# Substitutions in an antibody Fv against an Sm domain-containing protein

The target was an Sm domain-containing protein from the TACK group.

Target sequence: MEMSKYSEQDDMTAKNPLSVIFKHVGSTITVVLKSGEKYTGILSKVDNYMNLLIDEAIEEYGDKTTRYGRVLIRGNNILYIQLNKL

Starting Fv, numbered sequentially along each chain: VH: QVQLVQSGAEVKKPGSSVKVSCKASGYTSTDYTDSWVRQAPGQGLEWMGRIIPLFDDTNYAQKFQGRVTITADKSTSTAYMELSSLRSEDTAVYYCARNGLSELGGGKTLYWGQGTTVTVSS VL: QSVLTQPPSASGTPGQRVTISCSGSSSNFRRSRFNWYQQLPGTAPKLLIYDNNKRPRGVPDRFSGSKSGTSASLAISGLQSEDEADYYCAAQDGRLSPWVFGGGIKLTVL

The two are predicted to dock like this:
Amino acid sequence: MEMSKYSEQDDMTAKNPLSVIFKHVGSTITVVLKSGEKYTGILSKVDNYMNLLIDEAIEEYGDKTTRYGRVLIRGNNILYIQLNKL
Amino acid sequence: QVQLVQSGAEVKKPGSSVKVSCKASGYTSTDYTDSWVRQAPGQGLEWMGRIIPLFDDTNYAQKFQGRVTITADKSTSTAYMELSSLRSEDTAVYYCARNGLSELGGGKTLYWGQGTTVTVSS
Amino acid sequence: QSVLTQPPSASGTPGQRVTISCSGSSSNFRRSRFNWYQQLPGTAPKLLIYDNNKRPRGVPDRFSGSKSGTSASLAISGLQSEDEADYYCAAQDGRLSPWVFGGGIKLTVL
Repeated sequence: MEMSKYSEQDDMTAKNPLSVIFKHVGSTITVVLKSGEKYTGILSKVDNYMNLLIDEAIEEYGDKTTRYGRVLIRGNNILYIQLNKL
Repeated sequence: QVQLVQSGAEVKKPGSSVKVSCKASGYTSTDYTDSWVRQAPGQGLEWMGRIIPLFDDTNYAQKFQGRVTITADKSTSTAYMELSSLRSEDTAVYYCARNGLSELGGGKTLYWGQGTTVTVSS
Repeated sequence: QSVLTQPPSASGTPGQRVTISCSGSSSNFRRSRFNWYQQLPGTAPKLLIYDNNKRPRGVPDRFSGSKSGTSASLAISGLQSEDEADYYCAAQDGRLSPWVFGGGIKLTVL
């Protein structure tokens, strides 16, 4: 998997957490929302605002597990992202 | 109050293309999908495809793959569906439908346009 | 290919409860969420039920939905003459996935 050499987050400054996430496109990630939901699925797309498109997503919230398939997660709702080793 | 307003009716010859627009008013969120559904005279509803404008991400029904192109202009909250190589069987009412999205179990808000009649006649 | 089957018609009398069925052809529908749409003659479809059993704002509570395995049902209690319409089920594996429509069912109020 190769991220674009030229992205808005990679210009003349230091690399940022977004560039790390771009490298995980195609990989399974876990996203925990500020509201407590946890989504595990395949990262399909990410934009410069950390909006995420997740395939085959499974939501965990409390004692419930729900299969959602493809979901859109807004970056401003994300508490943190767990990246699996490549 | 959200309204989806579609472009007007069209009469087309076989082999030509049609492009239908669908503009939303009163909608301020960027978290949505726009789907296109058609209904031939006396027939049921048939899903054609959808776009996620935020990512310019499209998904087309296999029946229409290669003939349909769905695009969006987020700045005007407008979606477009273009169907090429028209045949008489493509005579139908074409609907756009907008679904608001939310990770938090989002209240399903699904709005339909009024429909656009496309008639393909030789 | 995955298909949703609805009977072509149903009928009832005012005040009765009518149940309209929708049957999935594939085990994949077990994961699906079902929507129901009402289409009055000459109009665009209207969402009645989403996510199997939830009603959007403005839909009377005499409309209810349910799911069992790969099948879904729409119940209409207290049937009224204005309920005469075509009713479509649709299934989706997730909110961004393709929609699969049933063939529709014409409900006649006698």

All structures and changes in binding were predicted by computation, and none was checked experimentally.

## 1. Light R33E + L96G

Light Arg33 lay against target Tyr68, and light Leu96 against target Arg70 and Val71. Replacing both gave a design that ranked worse than the start. It could not be placed reliably on the target, so the effects of the charge reversal and the missing leucine remained unresolved.

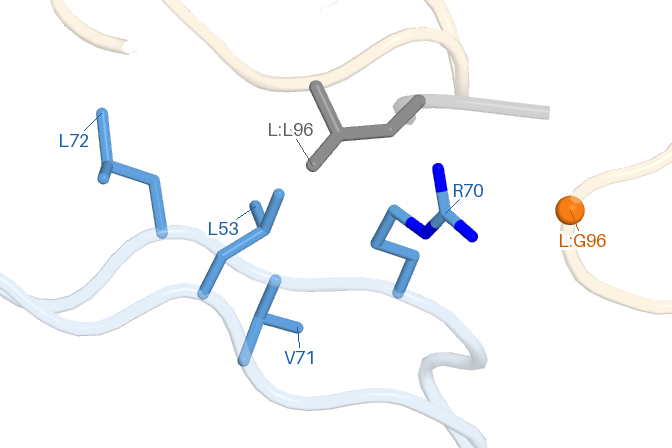
Light L96G overlaid on the earlier pose near target Leu53, Arg70, Val71 and Leu72, with old side chains gray, new ones orange and target residues blue. The close-ups each come from a single predicted structure, whose polar contacts are dashed; the text goes by what most predictions agree on, which may be fewer bonds.

## 2. Heavy I52L

Heavy Ile52, in CDR-H2, rested on target Leu53. With leucine there, the Fv was predicted to bind far more tightly and became the running best. The leucine only grazed target Leu53 and Leu72, while heavy Asp57 gained packing against target Arg70 and heavy Leu101 eased off target Leu72. Moving the side-chain branch away from the backbone may have let the loop settle better.

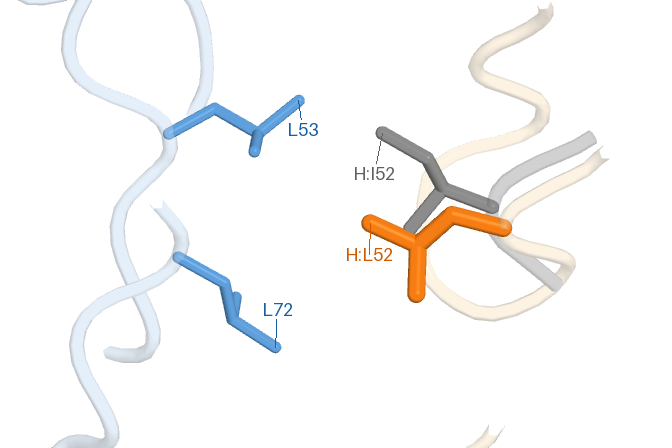
Heavy I52L beside target Leu53 and Leu72.

## 3. Heavy L52I + F55T + D56I + S102Y

Heavy Phe55 covered target Lys45, Val46, Asp47, Asn51, Leu53 and Leu72, with a backbone hydrogen bond to Lys45. Heavy Leu52 lightly touched the two target leucines, heavy Asp56 target Lys45, and heavy Ser102 target Arg74. The design was expected to be a far weaker binder and had no dependable pose. Loss of the aromatic ring was a plausible cause, although it was not isolated.

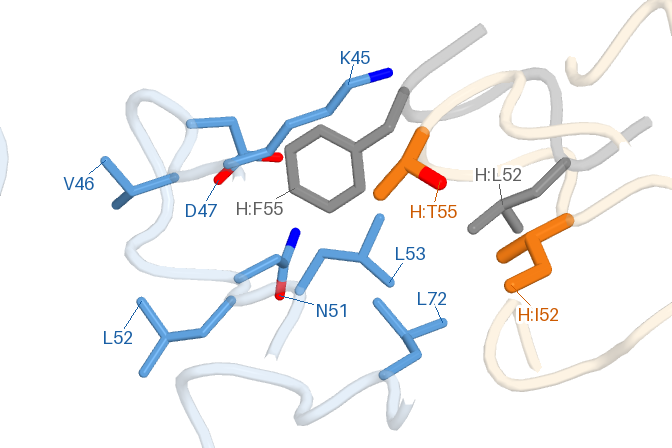
Heavy F55T and L52I with target Lys45, Val46, Asp47, Asn51, Leu53 and Leu72.

## 4. Heavy E103L

Heavy Glu103, in CDR-H3, made no consistent contact with the target. Its replacement was computed to be about neutral and was not kept. Leucine found no lasting partner either, which probably explained why exchanging a charge for a hydrocarbon mattered little here.

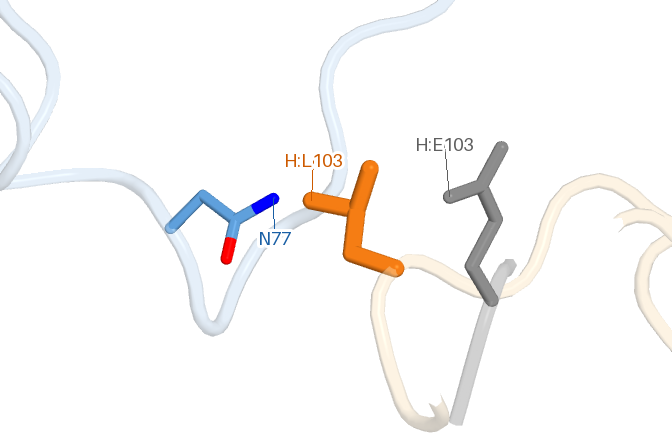
Heavy E103L near target Asn77, with the old binder overlaid on the new pose.

## 5. Heavy T33Y + L52I + N99E + G107R

Of the heavy residues replaced, only Leu52 regularly reached the target, brushing its Leu53 and Leu72. The design ranked far worse than the running best. Heavy Ile52 packed against target Leu53, while the other new residues stayed unengaged. Heavy Asp57 gained a salt bridge to target Lys45 and lost packing on target Arg70, which now had the like-charged heavy Arg50 nearby. This rearrangement suggested a cost from restoring isoleucine, though the other substitutions could have contributed.

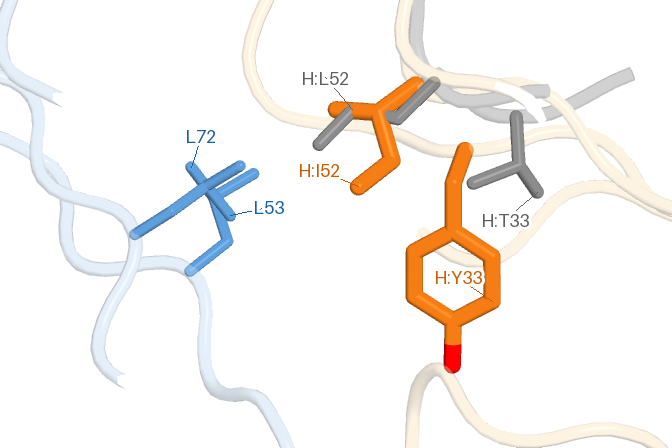
Heavy L52I and T33Y with target Leu53 and Leu72.

## 6. Heavy L54I + D57K + L101V + light L96I

Heavy Leu54 contacted target Asn51 and Leu72, and heavy Leu101 skimmed the latter. Heavy Asp57 lay on target Leu53 and formed a salt bridge with target Arg70, while light Leu96 met target Arg70 and Val71. The combination was computed to be highly unfavorable, and no reliable complex emerged. Lysine may have turned attraction to target Arg70 into repulsion, but its share was unknown.

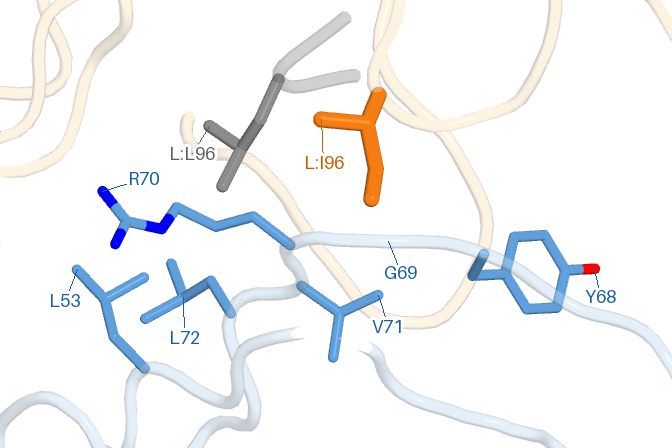
Light L96I overlaid on the earlier pose near target Tyr68, Arg70, Val71 and Leu72.

## 7. Heavy D57Y

Heavy Asp57, which paired with target Arg70 and touched target Leu53, was changed alone. The design was predicted to bind more weakly. Tyrosine still lay against the arginine but lost the salt bridge and the leucine contact. Heavy Leu101 gained packing on target Leu72 and Arg74, and light Arg95 a hydrogen bond to target Tyr39, while heavy Asp31 and light Leu96 each lost some packing. The gains apparently did not repay the loss of the charge pair.

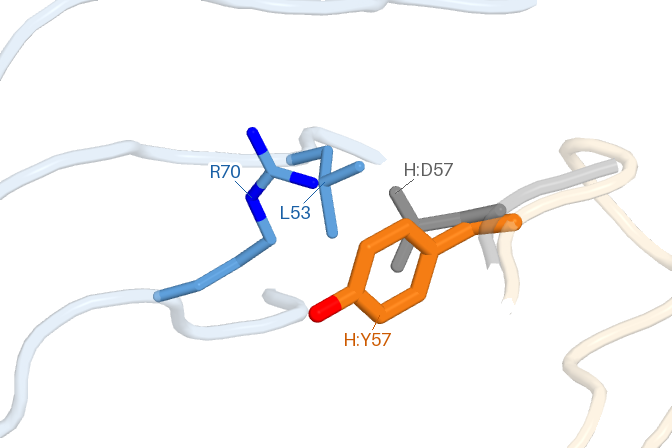
Heavy D57Y beside target Leu53 and Arg70.

## 8. Heavy T30N + L101V + E103L + light D93E

Heavy Leu101 just reached target Leu72, whereas heavy Thr30, heavy Glu103 and light Asp93 had no stable target partners. The design ranked better, and all four substitutions were carried forward. Heavy Asn30 hydrogen-bonded to target Arg74, which lost its salt bridge with heavy Asp31, and heavy Leu103 settled on target Tyr39 and Val71. Contacts at the other two positions were unchanged, and light Arg31 came near target Arg67. The new bond and hydrophobic packing may both have helped, but E103L alone had been neutral, so any benefit from it seemed to depend on its companions.

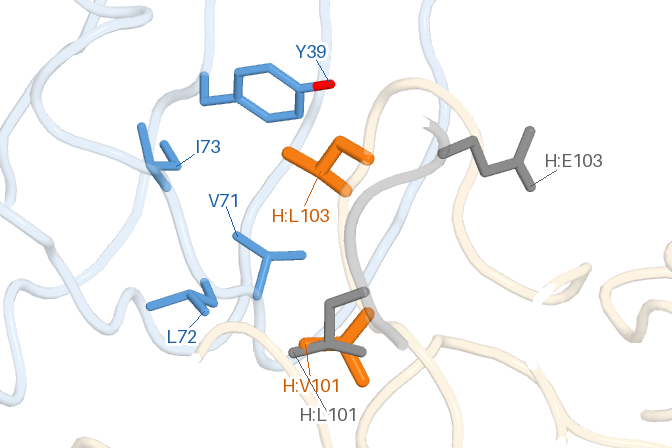
Heavy E103L and L101V near target Tyr39, Val71, Leu72 and Ile73, with the old binder overlaid on the new pose.

## 9. Heavy L54I + D57W

Heavy Leu54 sat against target Asn51 and Leu72, and heavy Asp57 against target Leu53 and Arg70. A much weaker binder was expected from this pair of substitutions. Isoleucine kept the same partners, but tryptophan retained only packing on the arginine, and heavy Phe55 lost its backbone hydrogen bond to target Lys45. As with tyrosine, an aromatic ring seemed a poor replacement for the salt bridge.

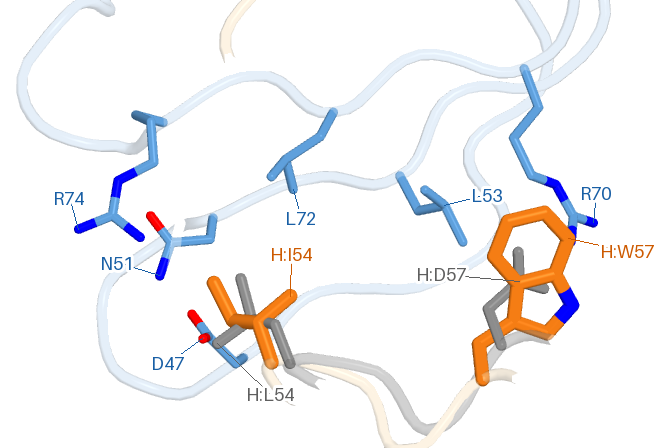
Heavy L54I and D57W with target Asn51, Leu53, Arg70 and Leu72.

## 10. Heavy L54H

Heavy Leu54 presented a nonpolar surface to target Asn51 and Leu72. Histidine there was computed to be strongly unfavorable. It formed hydrogen bonds to target Asp47 and Asn51 but gave up the packing, and target Arg74 switched from its bond with heavy Asn30 to a salt bridge with heavy Asp31. Polar groups must shed water to bond at an interface, so the new bonds probably returned less than the hydrophobic contact had.

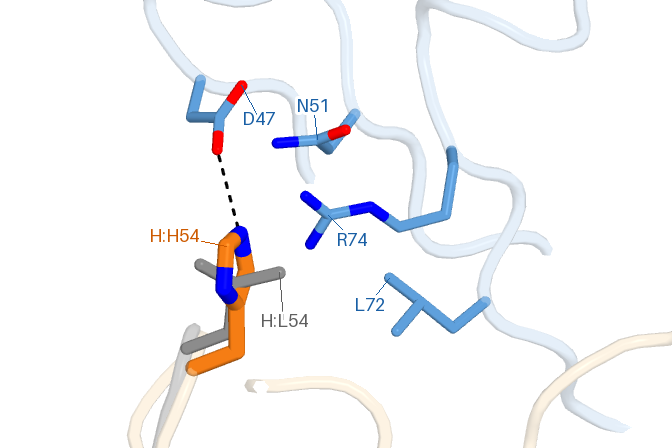
Heavy L54H among target Asp47, Asn51, Leu72 and Arg74.

## 11. Heavy D31P + L54I + F55R + light R33Y

Heavy Asp31 leaned on target Arg74, heavy Leu54 and Phe55 shared the patch around target Asn51 and Leu72, and light Arg33 grazed target Tyr68. The design ranked far worse, and its position on the target was uncertain. Arginine may have been poorly tolerated on a partly nonpolar patch beside target Lys45, although proline could also have distorted CDR-H1.

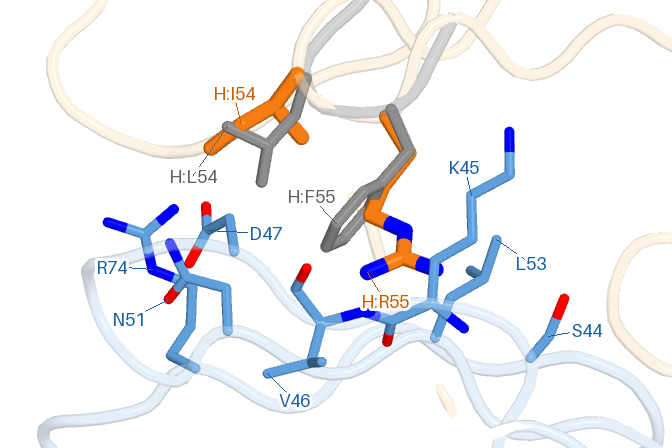
Heavy F55R and L54I overlaid on the earlier pose near target Lys45, Val46, Asp47, Asn51 and Leu53.

## 12. Heavy D31N + F55D

Heavy Asp31 touched target Arg74, while heavy Phe55 spanned target Lys45 to Asp47, Asn51 to Leu53, and Leu72. Binding was predicted to be far weaker, with no trustworthy pose. A short carboxylate would cover little of this patch and could repel target Asp47. Threonine, arginine and aspartate had thus all fared poorly at heavy position 55, though always alongside other substitutions.

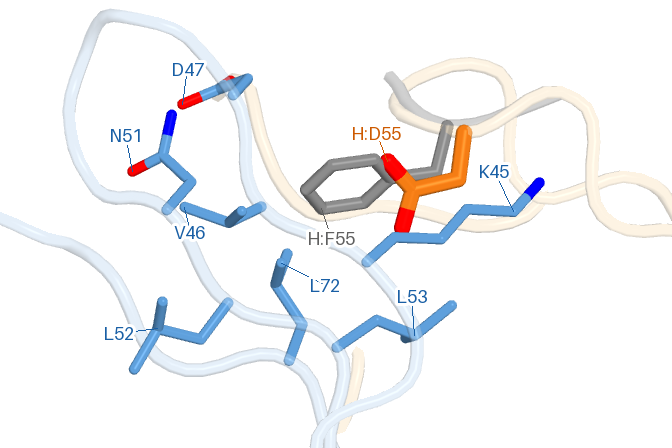
Heavy F55D overlaid on the earlier pose near target Lys45, Asp47, Asn51, Leu53 and Leu72.

## 13. Heavy R50Q + light L96Q

Heavy Arg50 stood close to the like charge of target Arg70, and light Leu96 packed against that arginine and target Val71. The two glutamines were computed to be very unfavorable. Neither held a target contact, and heavy Leu103 exchanged target Tyr39 for Ile73. Any relief of repulsion was apparently outweighed, perhaps by the lost leucine packing.

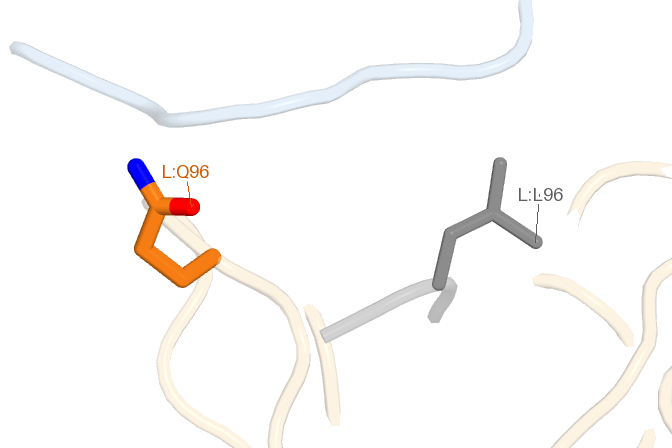
Light L96Q with the old binder overlaid on the new pose and no target residue near enough to draw.

## 14. Heavy L52F + L103N

Heavy Leu52 sat loosely by target Leu53 and Leu72, and heavy Leu103 lay on target Tyr39 and Val71. This design was expected to be a far weaker binder. Heavy Phe52 pressed on both target leucines, but heavy Phe55 lost target Leu52 and Leu72, and heavy Asp57 lost target Leu53. Heavy Asn103 stayed on target Tyr39 and hydrogen-bonded to it, but left Val71. Crowding in CDR-H2 and reduced nonpolar contact in CDR-H3 were both plausible causes.

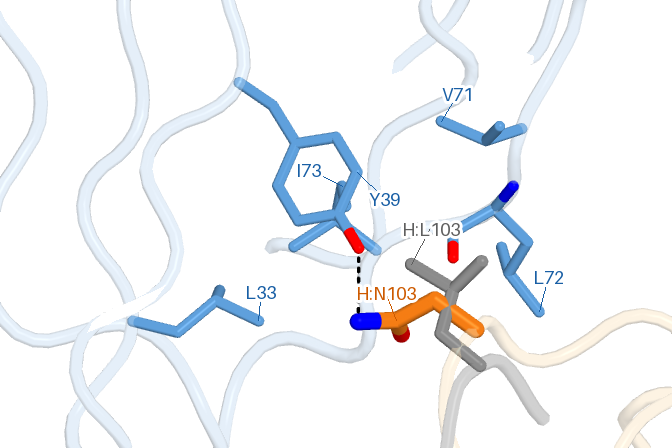
Heavy L103N near target Leu33, Tyr39, Val71 and Ile73.

## 15. Heavy L104T + light L96Y

Heavy Leu104 made glancing contact with target Ser35, Glu37 and Asn77, and light Leu96 rested on target Arg70 and Val71. The design ranked far worse. Threonine disengaged, whereas tyrosine kept both partners and added target Leu72. Heavy Leu52 closed on target Leu53, but heavy Asp57 lost packing on target Arg70. The bulkier ring may have disturbed that pairing, though the contacts did not clearly explain so large a change.

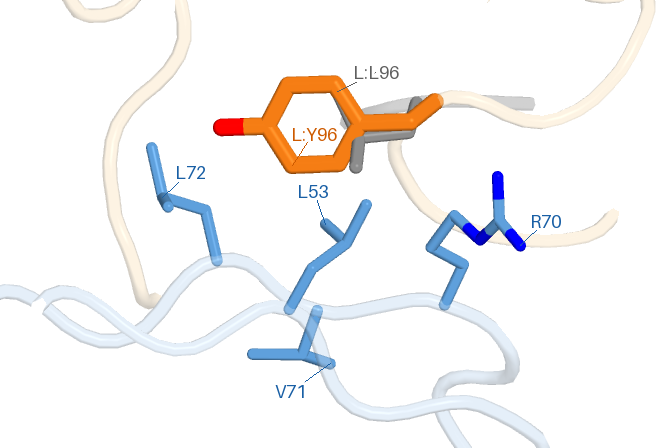
Light L96Y with target Leu53, Arg70, Val71 and Leu72.

## 16. Heavy N30T + L52I + L103E + light E93P

Heavy Asn30 bonded to target Arg74, heavy Leu52 brushed target Leu53 and Leu72, and heavy Leu103 covered target Tyr39 and Val71. Light Glu93 had no regular target partner. The design was predicted to bind much more weakly. The hydrogen bond vanished, heavy Glu103 only skimmed target Tyr39 and Tyr68, and the proline remained unengaged. Heavy Ile52 packed on target Leu53, and heavy Asp57 lost packing on target Arg70. Restored salt bridges, from heavy Asp31 to target Arg74 and heavy Asp57 to target Lys45, seemingly could not compensate.

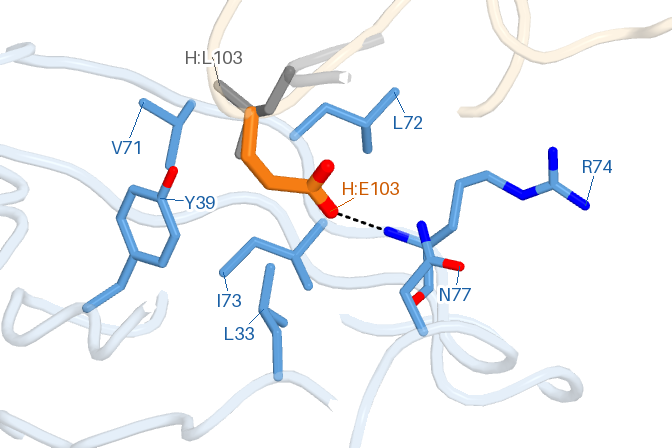
Heavy L103E near target Leu33, Tyr39, Val71 and Asn77.

## 17. Heavy L52I

Heavy Leu52, in slight contact with target Leu53 and Leu72, was reverted alone. The substitution was computed to be highly unfavorable. Isoleucine packed on target Leu53, but heavy Leu54 left target Leu72, and heavy Asp57 again traded packing on target Arg70 for a salt bridge to Lys45. Mirroring design 2, this suggested that the position mattered mainly through how it arranged its neighbors.

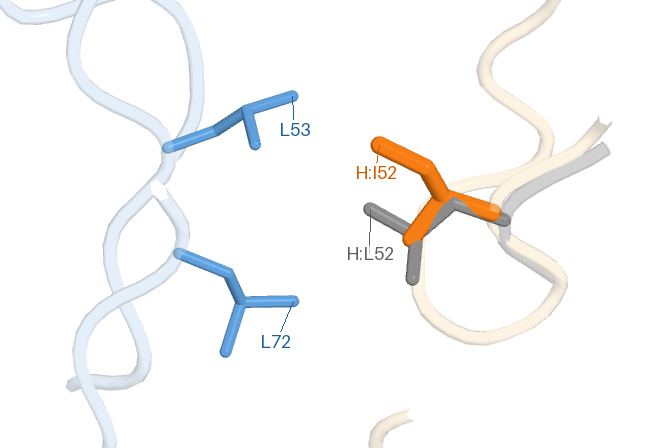
Heavy L52I beside target Leu53 and Leu72.

## 18. Light R31N + R95P

Light Arg31 lay near the positive charge of target Arg67, and light Arg95 had no persistent target contact. The design was expected to be a stronger binder and became the running best. Light Asn31 packed against target Arg67, and both it and light Arg33 hydrogen-bonded to that residue's backbone. Light Pro95 grazed target Tyr68, light Glu93 packed against it, and heavy Leu104 settled on target Asn77. Removing repulsion probably let the light chain approach, although neither substitution was tested alone.

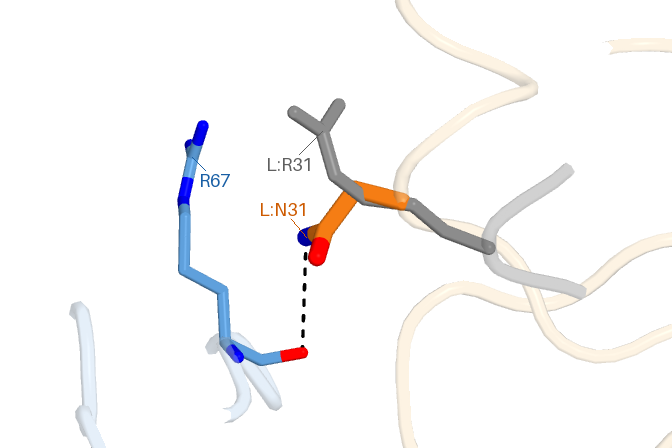
Light R31N beside target Arg67.

## The final design and what the predictions favored

Design 18 was the best overall, ranking far better than the start with a confidently predicted interface. It carried heavy T30N + I52L + L101V + E103L and light R31N + D93E + R95P.

Final sequence: VH: QVQLVQSGAEVKKPGSSVKVSCKASGYTSNDYTDSWVRQAPGQGLEWMGRILPLFDDTNYAQKFQGRVTITADKSTSTAYMELSSLRSEDTAVYYCARNGVSLLGGGKTLYWGQGTTVTVSS VL: QSVLTQPPSASGTPGQRVTISCSGSSSNFRNSRFNWYQQLPGTAPKLLIYDNNKRPRGVPDRFSGSKSGTSASLAISGLQSEDEADYYCAAQEGPLSPWVFGGGIKLTVL

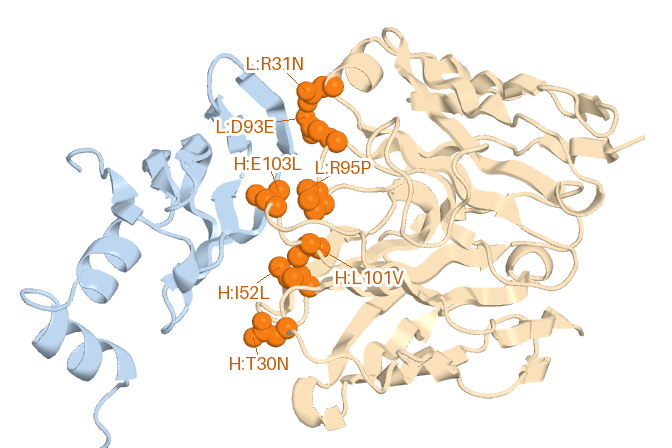
The whole final complex, with the target pale blue, the binder pale orange and side chains that differ from the start as orange spheres.

The predictions favored a hydrophobic CDR-H2 on the strands around target Asn51, Leu53 and Leu72. Heavy Phe55 supplied a broad aromatic surface, heavy Leu54 nonpolar packing, and heavy Leu52 a shape that appeared to suit its neighbors. Next to this core, target Arg70 was best served by an acid at heavy position 57 and leucine at light position 96.

At the edges, the favored design placed heavy Leu103 on target Tyr39 and Val71, heavy Leu104 on target Leu33 and Asn77, and heavy Asp31 on target Arg74. Neutral, polar light Asn31 met target Arg67, while light Arg33 and Glu93 lay against target Tyr68. Support for these edge positions came only from combined substitutions.

The clearest things to avoid were isoleucine at heavy position 52, histidine at 54 and tyrosine in place of the acid at 57. Every design that replaced heavy Phe55 or light Leu96 also ranked worse, though neither was changed alone. Added hydrogen bonds, salt bridges or bulk were not favored when they came at the expense of core packing.